# Editing a helical minibinder against a DUF3224 protein

The surface this binder covers on its target, a bacterial DUF3224 domain-containing protein, is a patch of strands and loops with hydrophobic side chains, exposed backbone and a few charges. The 66-residue binder lays two helices across it. Structures and outcomes alike are computed rather than measured, so every statement about binding is a prediction.

Target: MARSGDLQLTKECSEYRGQAGDFCTITSSNLDEIQAGAKVIYAEAAGEGTLDTDVVLDAGSGNTAKGHVVLDLAANKGTATFSGGTGKFVGFEAHADVTADSDGLWHWSGTYSFD

Starting binder: SSEEEREVDQLYIRIFNPFLAFLRLLKKSGSAELAEELFETEGEKIREMYLEARRKAKEREAAEQQ

Predicted structure:
């Protein structure tokens, strides 16, 4: 069953200090499969002026989405993409622009689909 | 060195994300104008310091290779 739409979420990243295994926590989301409290876990450390790393979005109960983040550190802008995962994320695809602003949050804004 | 540049990048993240957390606290406490001002002023200073530190790390690596 195909489903697609806009993806809008925010996360706070006080637990992300630039090292592998650090994480951010979702604070709001318009997608039911991604609820507040879900973790975005980073696989690699930052380097060469960028964060360029695989991530896992862990929504709990065995539901994970596999993704990749590229962020220009000086601009605090980048992209996040997701392709596949486990549980409710089988067939999940997403692409989002990443920004931060005076709300003190990281914003992901883009689109998603399920097969 | 590329190791020094990587350390500077990681230190930037370790400063910037807590700075954002502080802005979030300000907005929750009713000080939204201050949060916006600090993001535009102090946030810019943090970014400028990061770029300078990264540039100096690159210059030291180049000088060591000569």
């Amino acid at each position: 069953m195909a489903r697609s739409g806009d993806l809008q979420l925010t996360k706070e990243c006080s637990e992300y200090r630039g090292q592998a295994g650090d994480f951010c926590t979702i604070t709001s989301s318009n997608l039911d499969e991604i609820q507040a409290g879900a973790k975005v876990i980073y696989a690699e450390a930052a380097g060469e002026g960028t964060l360029d790393t695989d991530v896992v979005l862990d929504a709990g109960s065995g539901n994970t989405a596999k993704g990749h983040v590229v962020l220009d550190l000086a601009a605090n802008k980048g992209t996040a993409t997701f392709s596949g995962g486990t549980g409710k994320f089988v067939g999940f695809e997403a692409h989002a622009d990443v920004t931060a602003d005076s709300d003190g949050l990281w914003h992901w804004s883009g689109t998603y689909s399920f097969d | 060195s590329s190791e020094e540049e990587r350390e500077v990048d990681q230190l930037y993240i370790r400063i910037f994300n807590p700075f954002l957390a502080f802005l979030r606290l300000l907005k929750k406490s009713g000080s939204a104008e201050l949060a916006e001002e600090l993001f535009e002023t102090e946030g810019e200073k943090i970014r400028e310091m990061y770029l300078e530190a990264r540039r100096k790390a690159k210059e030291r690596e180049a000088a060591e290779q000569q």

Each variant is made from the best design so far, the incumbent, and compared with it. Edited residues are always the binder's.

## Variant 1

The edits are arginine 14 to lysine, phenylalanine 16 to leucine and glutamate 36 to isoleucine. Arg14 lies against target Arg17, Phe16 against target Asn76, Ala100 and Trp106, and Glu36 against target Ser102.

The result is a large loss of predicted affinity. The binder can no longer be placed reliably. Losing the aromatic ring beside target Trp106 is a plausible cause, though no edit is isolated.

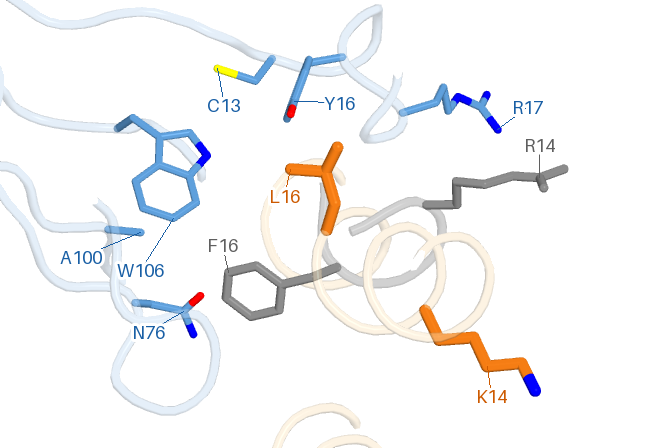
Phenylalanine 16 to leucine and arginine 14 to lysine, overlaid on the earlier pose, with old side chains gray, new ones orange and target residues, including Arg17 and Trp106, blue. Here and below, any dashes link polar atoms that lie close in one sampled model; the discussion ignores those that don't recur across predictions.

## Variant 2

Serine 31 to leucine changes a loop residue with no lasting target contact.

With this edit, the binder is predicted to hold the target about as firmly. Leu31 finds no partner either, which probably explains the tie.

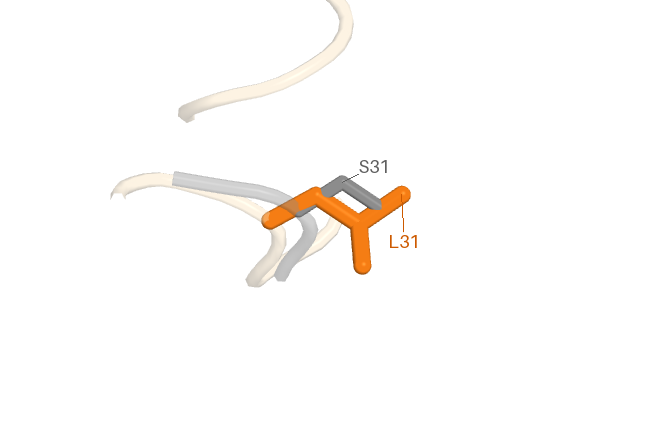
Serine 31 to leucine, with no target residue nearby.

## Variant 3

Helix 1 takes aspartate 9 to glutamine, glutamine 10 to threonine and leucine 20 to serine. Asp9 hydrogen-bonds to the target backbone at Glu48 and Gly49, as Gln10 does at Ala46. Leu20 rests on target Gly104 and Trp106.

This variant is predicted to bind far less avidly than the incumbent. Its placement is uncertain, perhaps because backbone hydrogen bonds and hydrophobic cover are disturbed together.

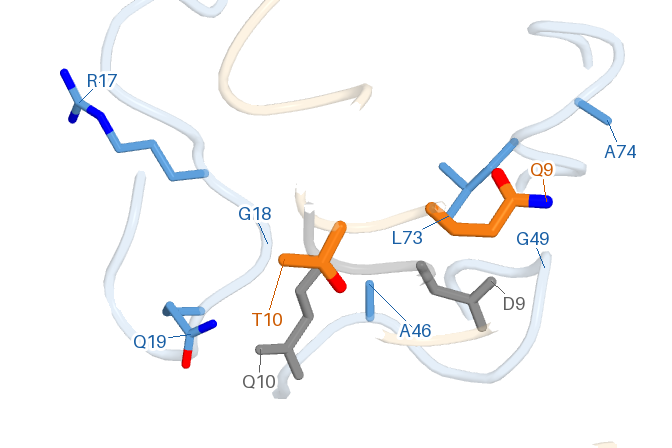
Aspartate 9 to glutamine and glutamine 10 to threonine, near target Ala46, Gly49 and Leu73.

## Variant 4

Glutamate 61 to arginine reverses a helix 2 charge outside the interface.

The change seems to do nothing to predicted binding. Arg61 also stays clear of the target, and the starting design remains the incumbent.

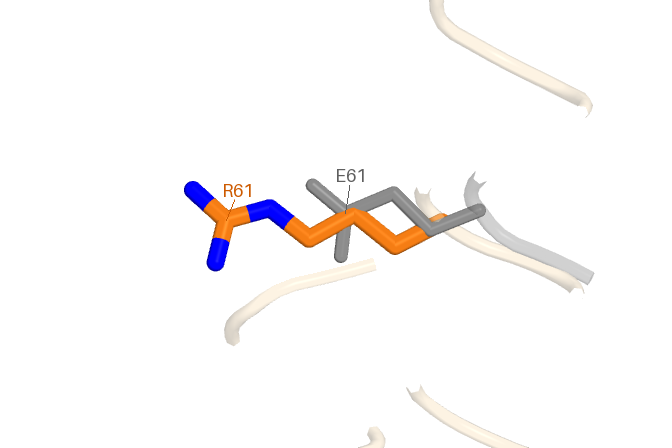
Glutamate 61 to arginine, with no target residue in range.

## Variant 5

Arginine 14 to alanine comes with methionine 49 to glutamate and glutamate 61 to arginine. Of the old residues, only Arg14 touches the target, at the likewise positive Arg17.

The thing to know about this trio is that it strengthens the modelled interaction, and all three edits carry forward. Ala14 still touches target Arg17, so relief of charge repulsion is a likely reason, although this variant cannot separate the edits.

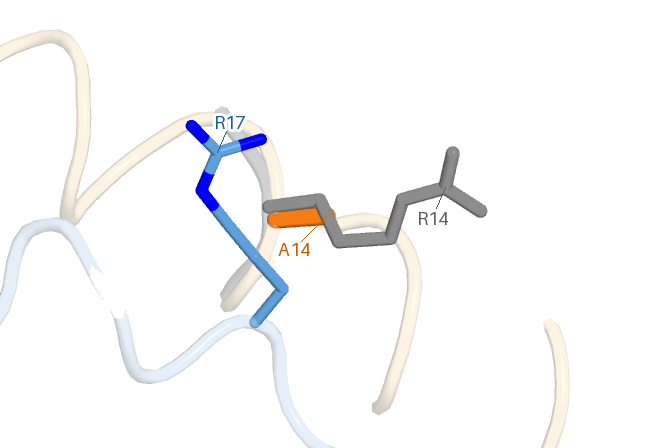
Arginine 14 to alanine, beside target Arg17.

## Variant 6

The edits are asparagine 17 to tryptophan, alanine 21 to tyrosine and tyrosine 50 to glutamate. Binder Asn17 hydrogen-bonds to target Trp106 and the backbone of target Tyr16. Ala21 grazes target Ser14, and Tyr50 covers target Leu73 and Ala74.

The computed interaction loses much of its strength against the incumbent. No dependable binding mode emerges. The bulky rings may crowd the target loop and displace hydrogen bonds, while glutamate suits a hydrophobic patch poorly.

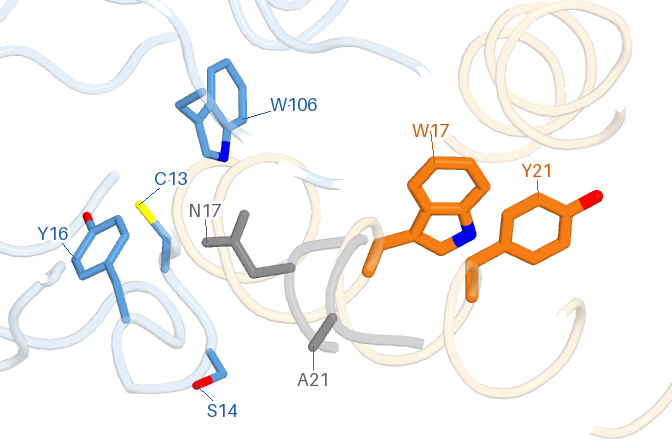
Asparagine 17 to tryptophan and alanine 21 to tyrosine, overlaid on the earlier pose near target Cys13, Ser14, Tyr16 and Trp106.

## Variant 7

Lysine 28 to arginine alters a helix 1 residue without a regular target partner.

Predicted affinity comes out at parity, so the incumbent stays. Arg28 keeps the charge and makes no lasting contact. Elsewhere, binder Arg47 gains a hydrogen bond to the backbone of target Ala74, while binder Tyr50 loses touch with that alanine.

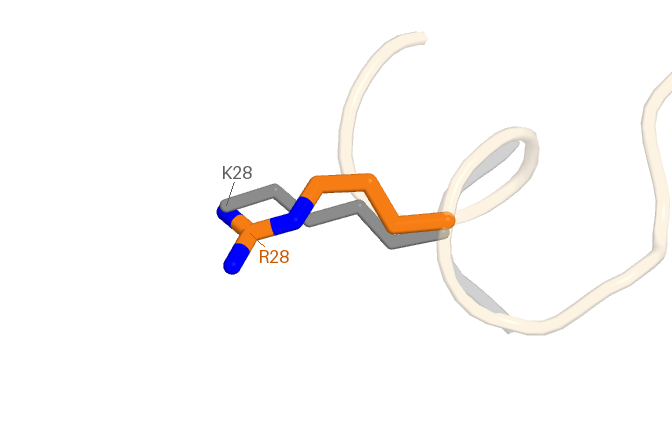
Lysine 28 to arginine, with no target residue close by.

## Variant 8

This variant combines leucine 20 to glutamate, alanine 21 to glutamine and phenylalanine 39 to methionine. Leu20 meets target Gly104 and Trp106, Ala21 brushes target Ser14, and Phe39 lies over target Ala100, Asp101 and Ser102.

With these edits, the binder is expected to hold the target far less firmly. Its position is unresolved. Burying a charge beside target Trp106 and removing a nearby ring could both be costly.

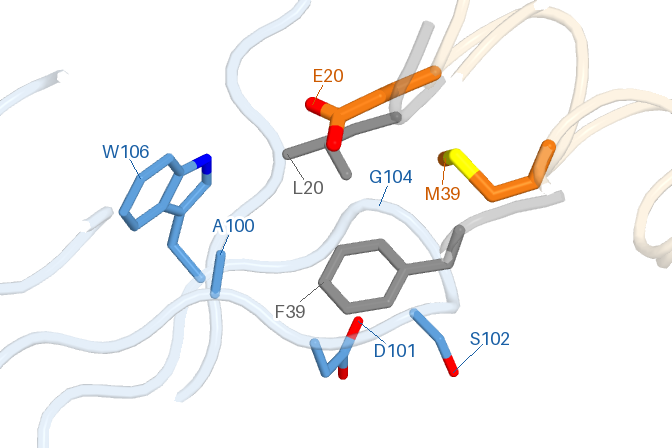
Leucine 20 to glutamate and phenylalanine 39 to methionine, near target Ala100, Ser102 and Trp106.

## Variant 9

Alanine 14 to arginine joins glutamate 36 to lysine and arginine 61 to glutamate. Ala14 contacts target Arg17, Glu36 contacts target Ser102, and Arg61 has no partner.

This variant is predicted to bind much less avidly than the incumbent. The edited positions keep their contacts, and binder Phe16 adds one with target Ala100. Renewed repulsion at position 14 may contribute, as may the charge reversal at 36.

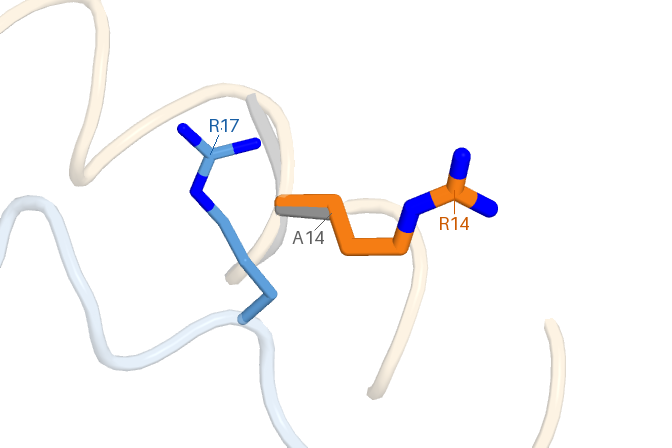
Alanine 14 to arginine, next to target Arg17.

## Variant 10

Leucine 23 to valine shortens a helix 1 residue that skims target Ser102, Asp103 and Gly104.

The change seems to make no real difference to computed binding and is not kept. Val23 settles against target Ser102 and Gly104, while binder Arg24 trades target Glu12 for Gly104, so the shifts may cancel.

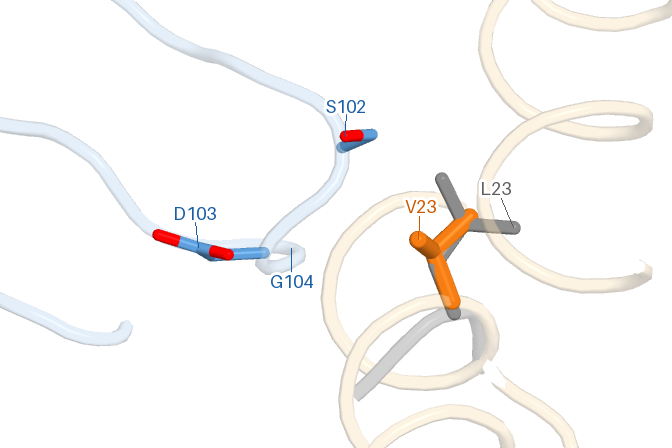
Leucine 23 to valine, near target Ser102, Asp103 and Gly104.

## Variant 11

The edits are leucine 20 to phenylalanine, tyrosine 50 to phenylalanine and leucine 51 to methionine. Leu20 sits on target Gly104 and Trp106, Tyr50 on target Leu73 and Ala74, and Leu51 on that same alanine.

What matters about this set is that it greatly weakens the predicted interaction. No trustworthy arrangement results. Phenylalanine may be too bulky at position 20, but as with serine and glutamate there, accompanying edits cloud the cause.

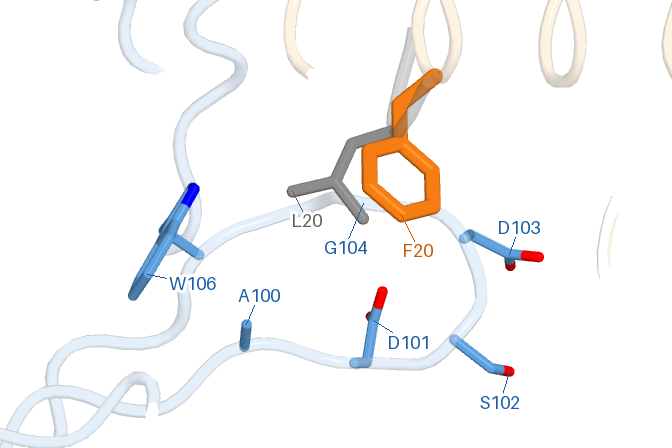
Leucine 20 to phenylalanine, overlaid on the earlier pose near target Ala100, Gly104 and Trp106.

## Variant 12

Helix 1 takes leucine 23 to valine, leucine 26 to valine and lysine 28 to arginine. Only Leu23 reaches the target, lightly, from Ser102 to Gly104.

The modelled interaction gains strength over the incumbent, and all three edits are kept. Val23 fits against target Ser102 and Gly104, and binder Arg24 shifts as in variant 10. The contacts don't explain the gain. Since the edits at 23 and 28 are neutral alone, Val26 or the combination may be responsible.

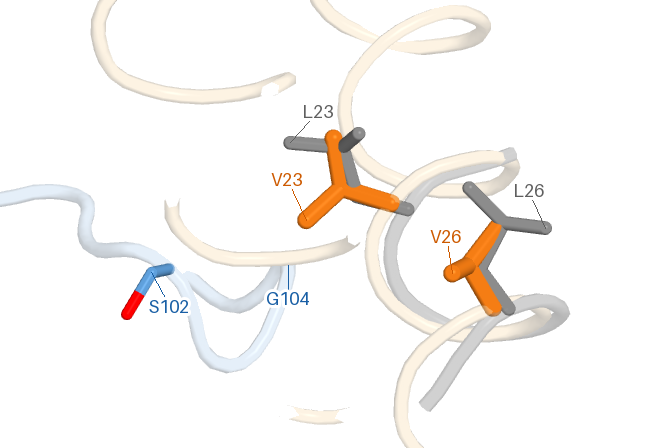
Leucine 23 to valine and leucine 26 to valine, with target Ser102 and Gly104.

## Variant 13

Alanine 14 to arginine comes with valine 23 to leucine and glutamate 42 to glutamine. Ala14 touches target Arg17, Val23 touches target Ser102 and Gly104, and Glu42 lies outside the interface.

The outcome is a large drop in predicted affinity. Arg14 again meets target Arg17, and Leu23 makes only glancing contact. Binder Gln10 loses hydrogen bonds to target Gln19 and Ala46. Together these changes apparently outweigh a new salt bridge from binder Arg24 to target Glu12.

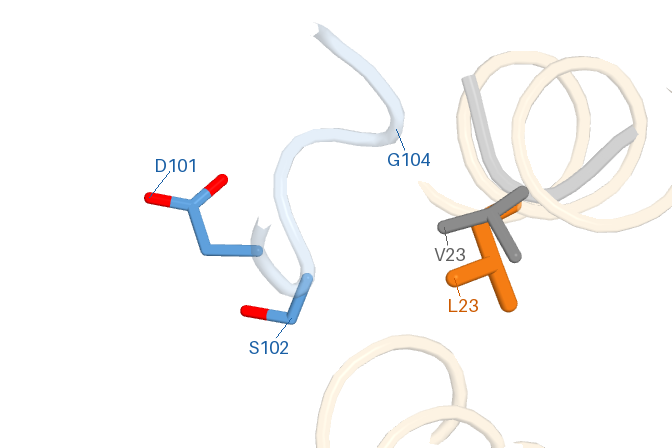
Valine 23 to leucine, near target Asp101, Ser102 and Gly104.

## Variant 14

Glutamate 64 to alanine edits the end of helix 2, away from the target.

With this edit, the binder is predicted to hold on about as firmly, and the incumbent stays. Ala64 has no partner. Binder Gln10 loses its hydrogen bond to target Gln19, apparently at little cost.

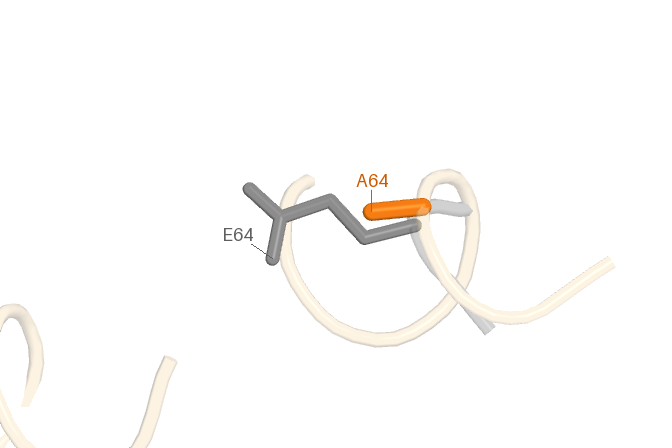
Glutamate 64 to alanine, with no target residue nearby.

## Variant 15

Alanine 14 to arginine now comes alone, replacing the methyl group that touches target Arg17.

The variant is expected to bind less avidly than the incumbent. Arg14 keeps the same neighbour, so repulsion between the arginines is the likely cost. The larger losses in variants 9 and 13 suggest that their other edits also matter.

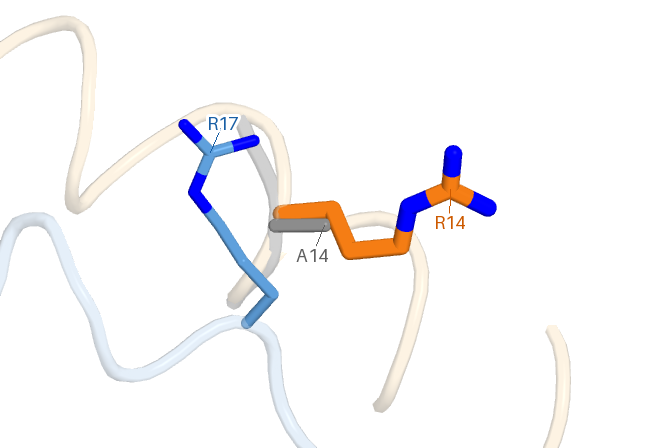
Alanine 14 to arginine, with target Arg17.

## Variant 16

Proline 18 to alanine changes a residue within helix 1 that leans on target Arg17.

The change seems to help predicted binding and is carried forward. Ala18 makes no persistent contact, while binder Gln10 gains contact with target Gly18 and loses its bond to target Gln19. Proline interrupts helical hydrogen bonding, so a more regular helix is a plausible explanation.

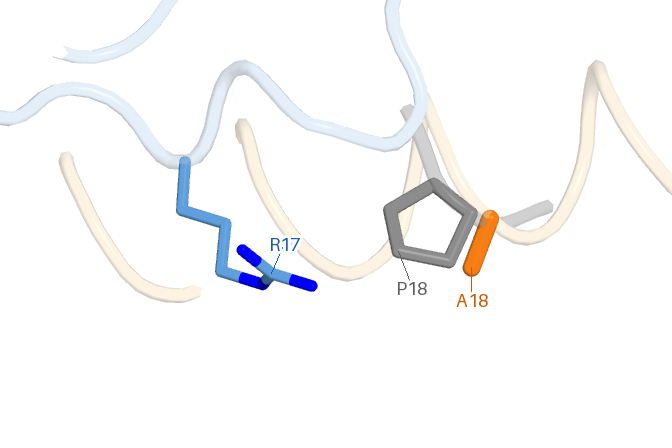
Proline 18 to alanine, near target Arg17.

## Variant 17

The edits are asparagine 17 to valine, glutamate 36 to aspartate and arginine 54 to histidine. Binder Asn17 hydrogen-bonds to target Trp106 and the target backbone at Cys13 and Tyr16. Glu36 touches target Ser102, and Arg54 touches target Gly49.

The predicted interaction loses a great deal of strength against the incumbent. The binder has no convincing placement. Valine's side chain cannot make asparagine's hydrogen bonds, a likely cause that is not tested alone.

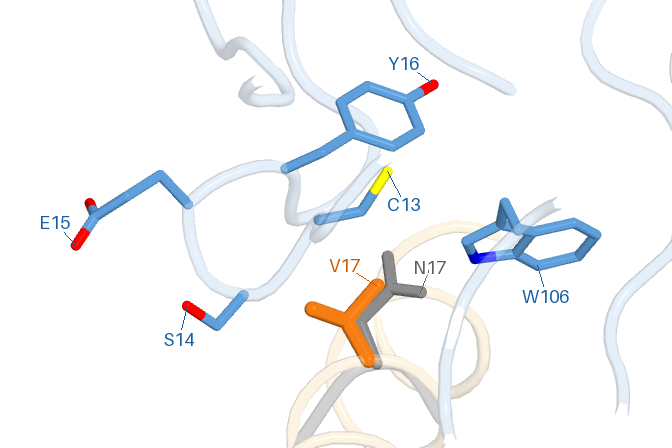
Asparagine 17 to valine, overlaid on the earlier pose near target Cys13, Tyr16 and Trp106.

## What this target wants

The best design is variant 16, predicted to bind far better than the start. It carries Ala14, Ala18, Val23, Val26, Arg28, Glu49 and Arg61.

Final binder: SSEEEREVDQLYIAIFNAFLAFVRLVKRSGSAELAEELFETEGEKIREEYLEARRKAKERRAAEQQ

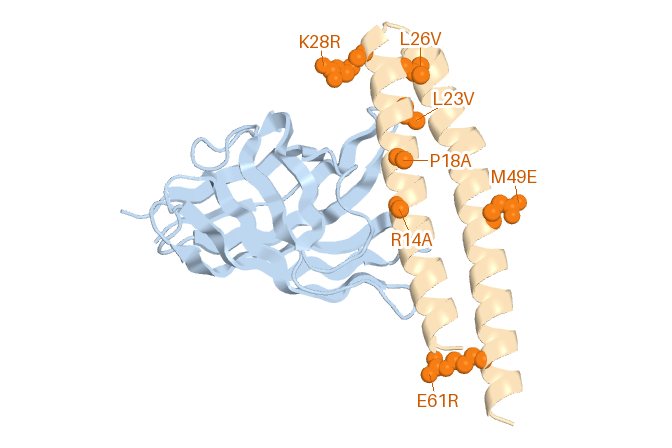
The final complex, with the target pale blue, the binder pale orange and side chains that differ from the start as orange spheres.

The predictions favor a hydrophobic centre, with binder Phe16, Leu20 and Phe39 over the target's Ala100 to Trp106 stretch. Binder Tyr12, Ile13, Tyr50 and Leu51 cover the patch around target Leu73 and Ala74. Polar Asp9, Gln10 and Asn17 on the binder hydrogen-bond to target backbone, and binder Lys27 pairs with target Asp103. Support for these positions comes from modelled contacts and, for some, combined edits.

Single edits favor alanine over arginine at binder position 14, facing target Arg17, and alanine over proline at 18. Valine at 23 is favored only alongside the edits at 26 and 28. The predictions argue against a positive charge beside target Arg17 and, less directly, against replacing binder Asn17 or changing the size or polarity of binder Leu20. Lone edits outside the interface are predicted to change little.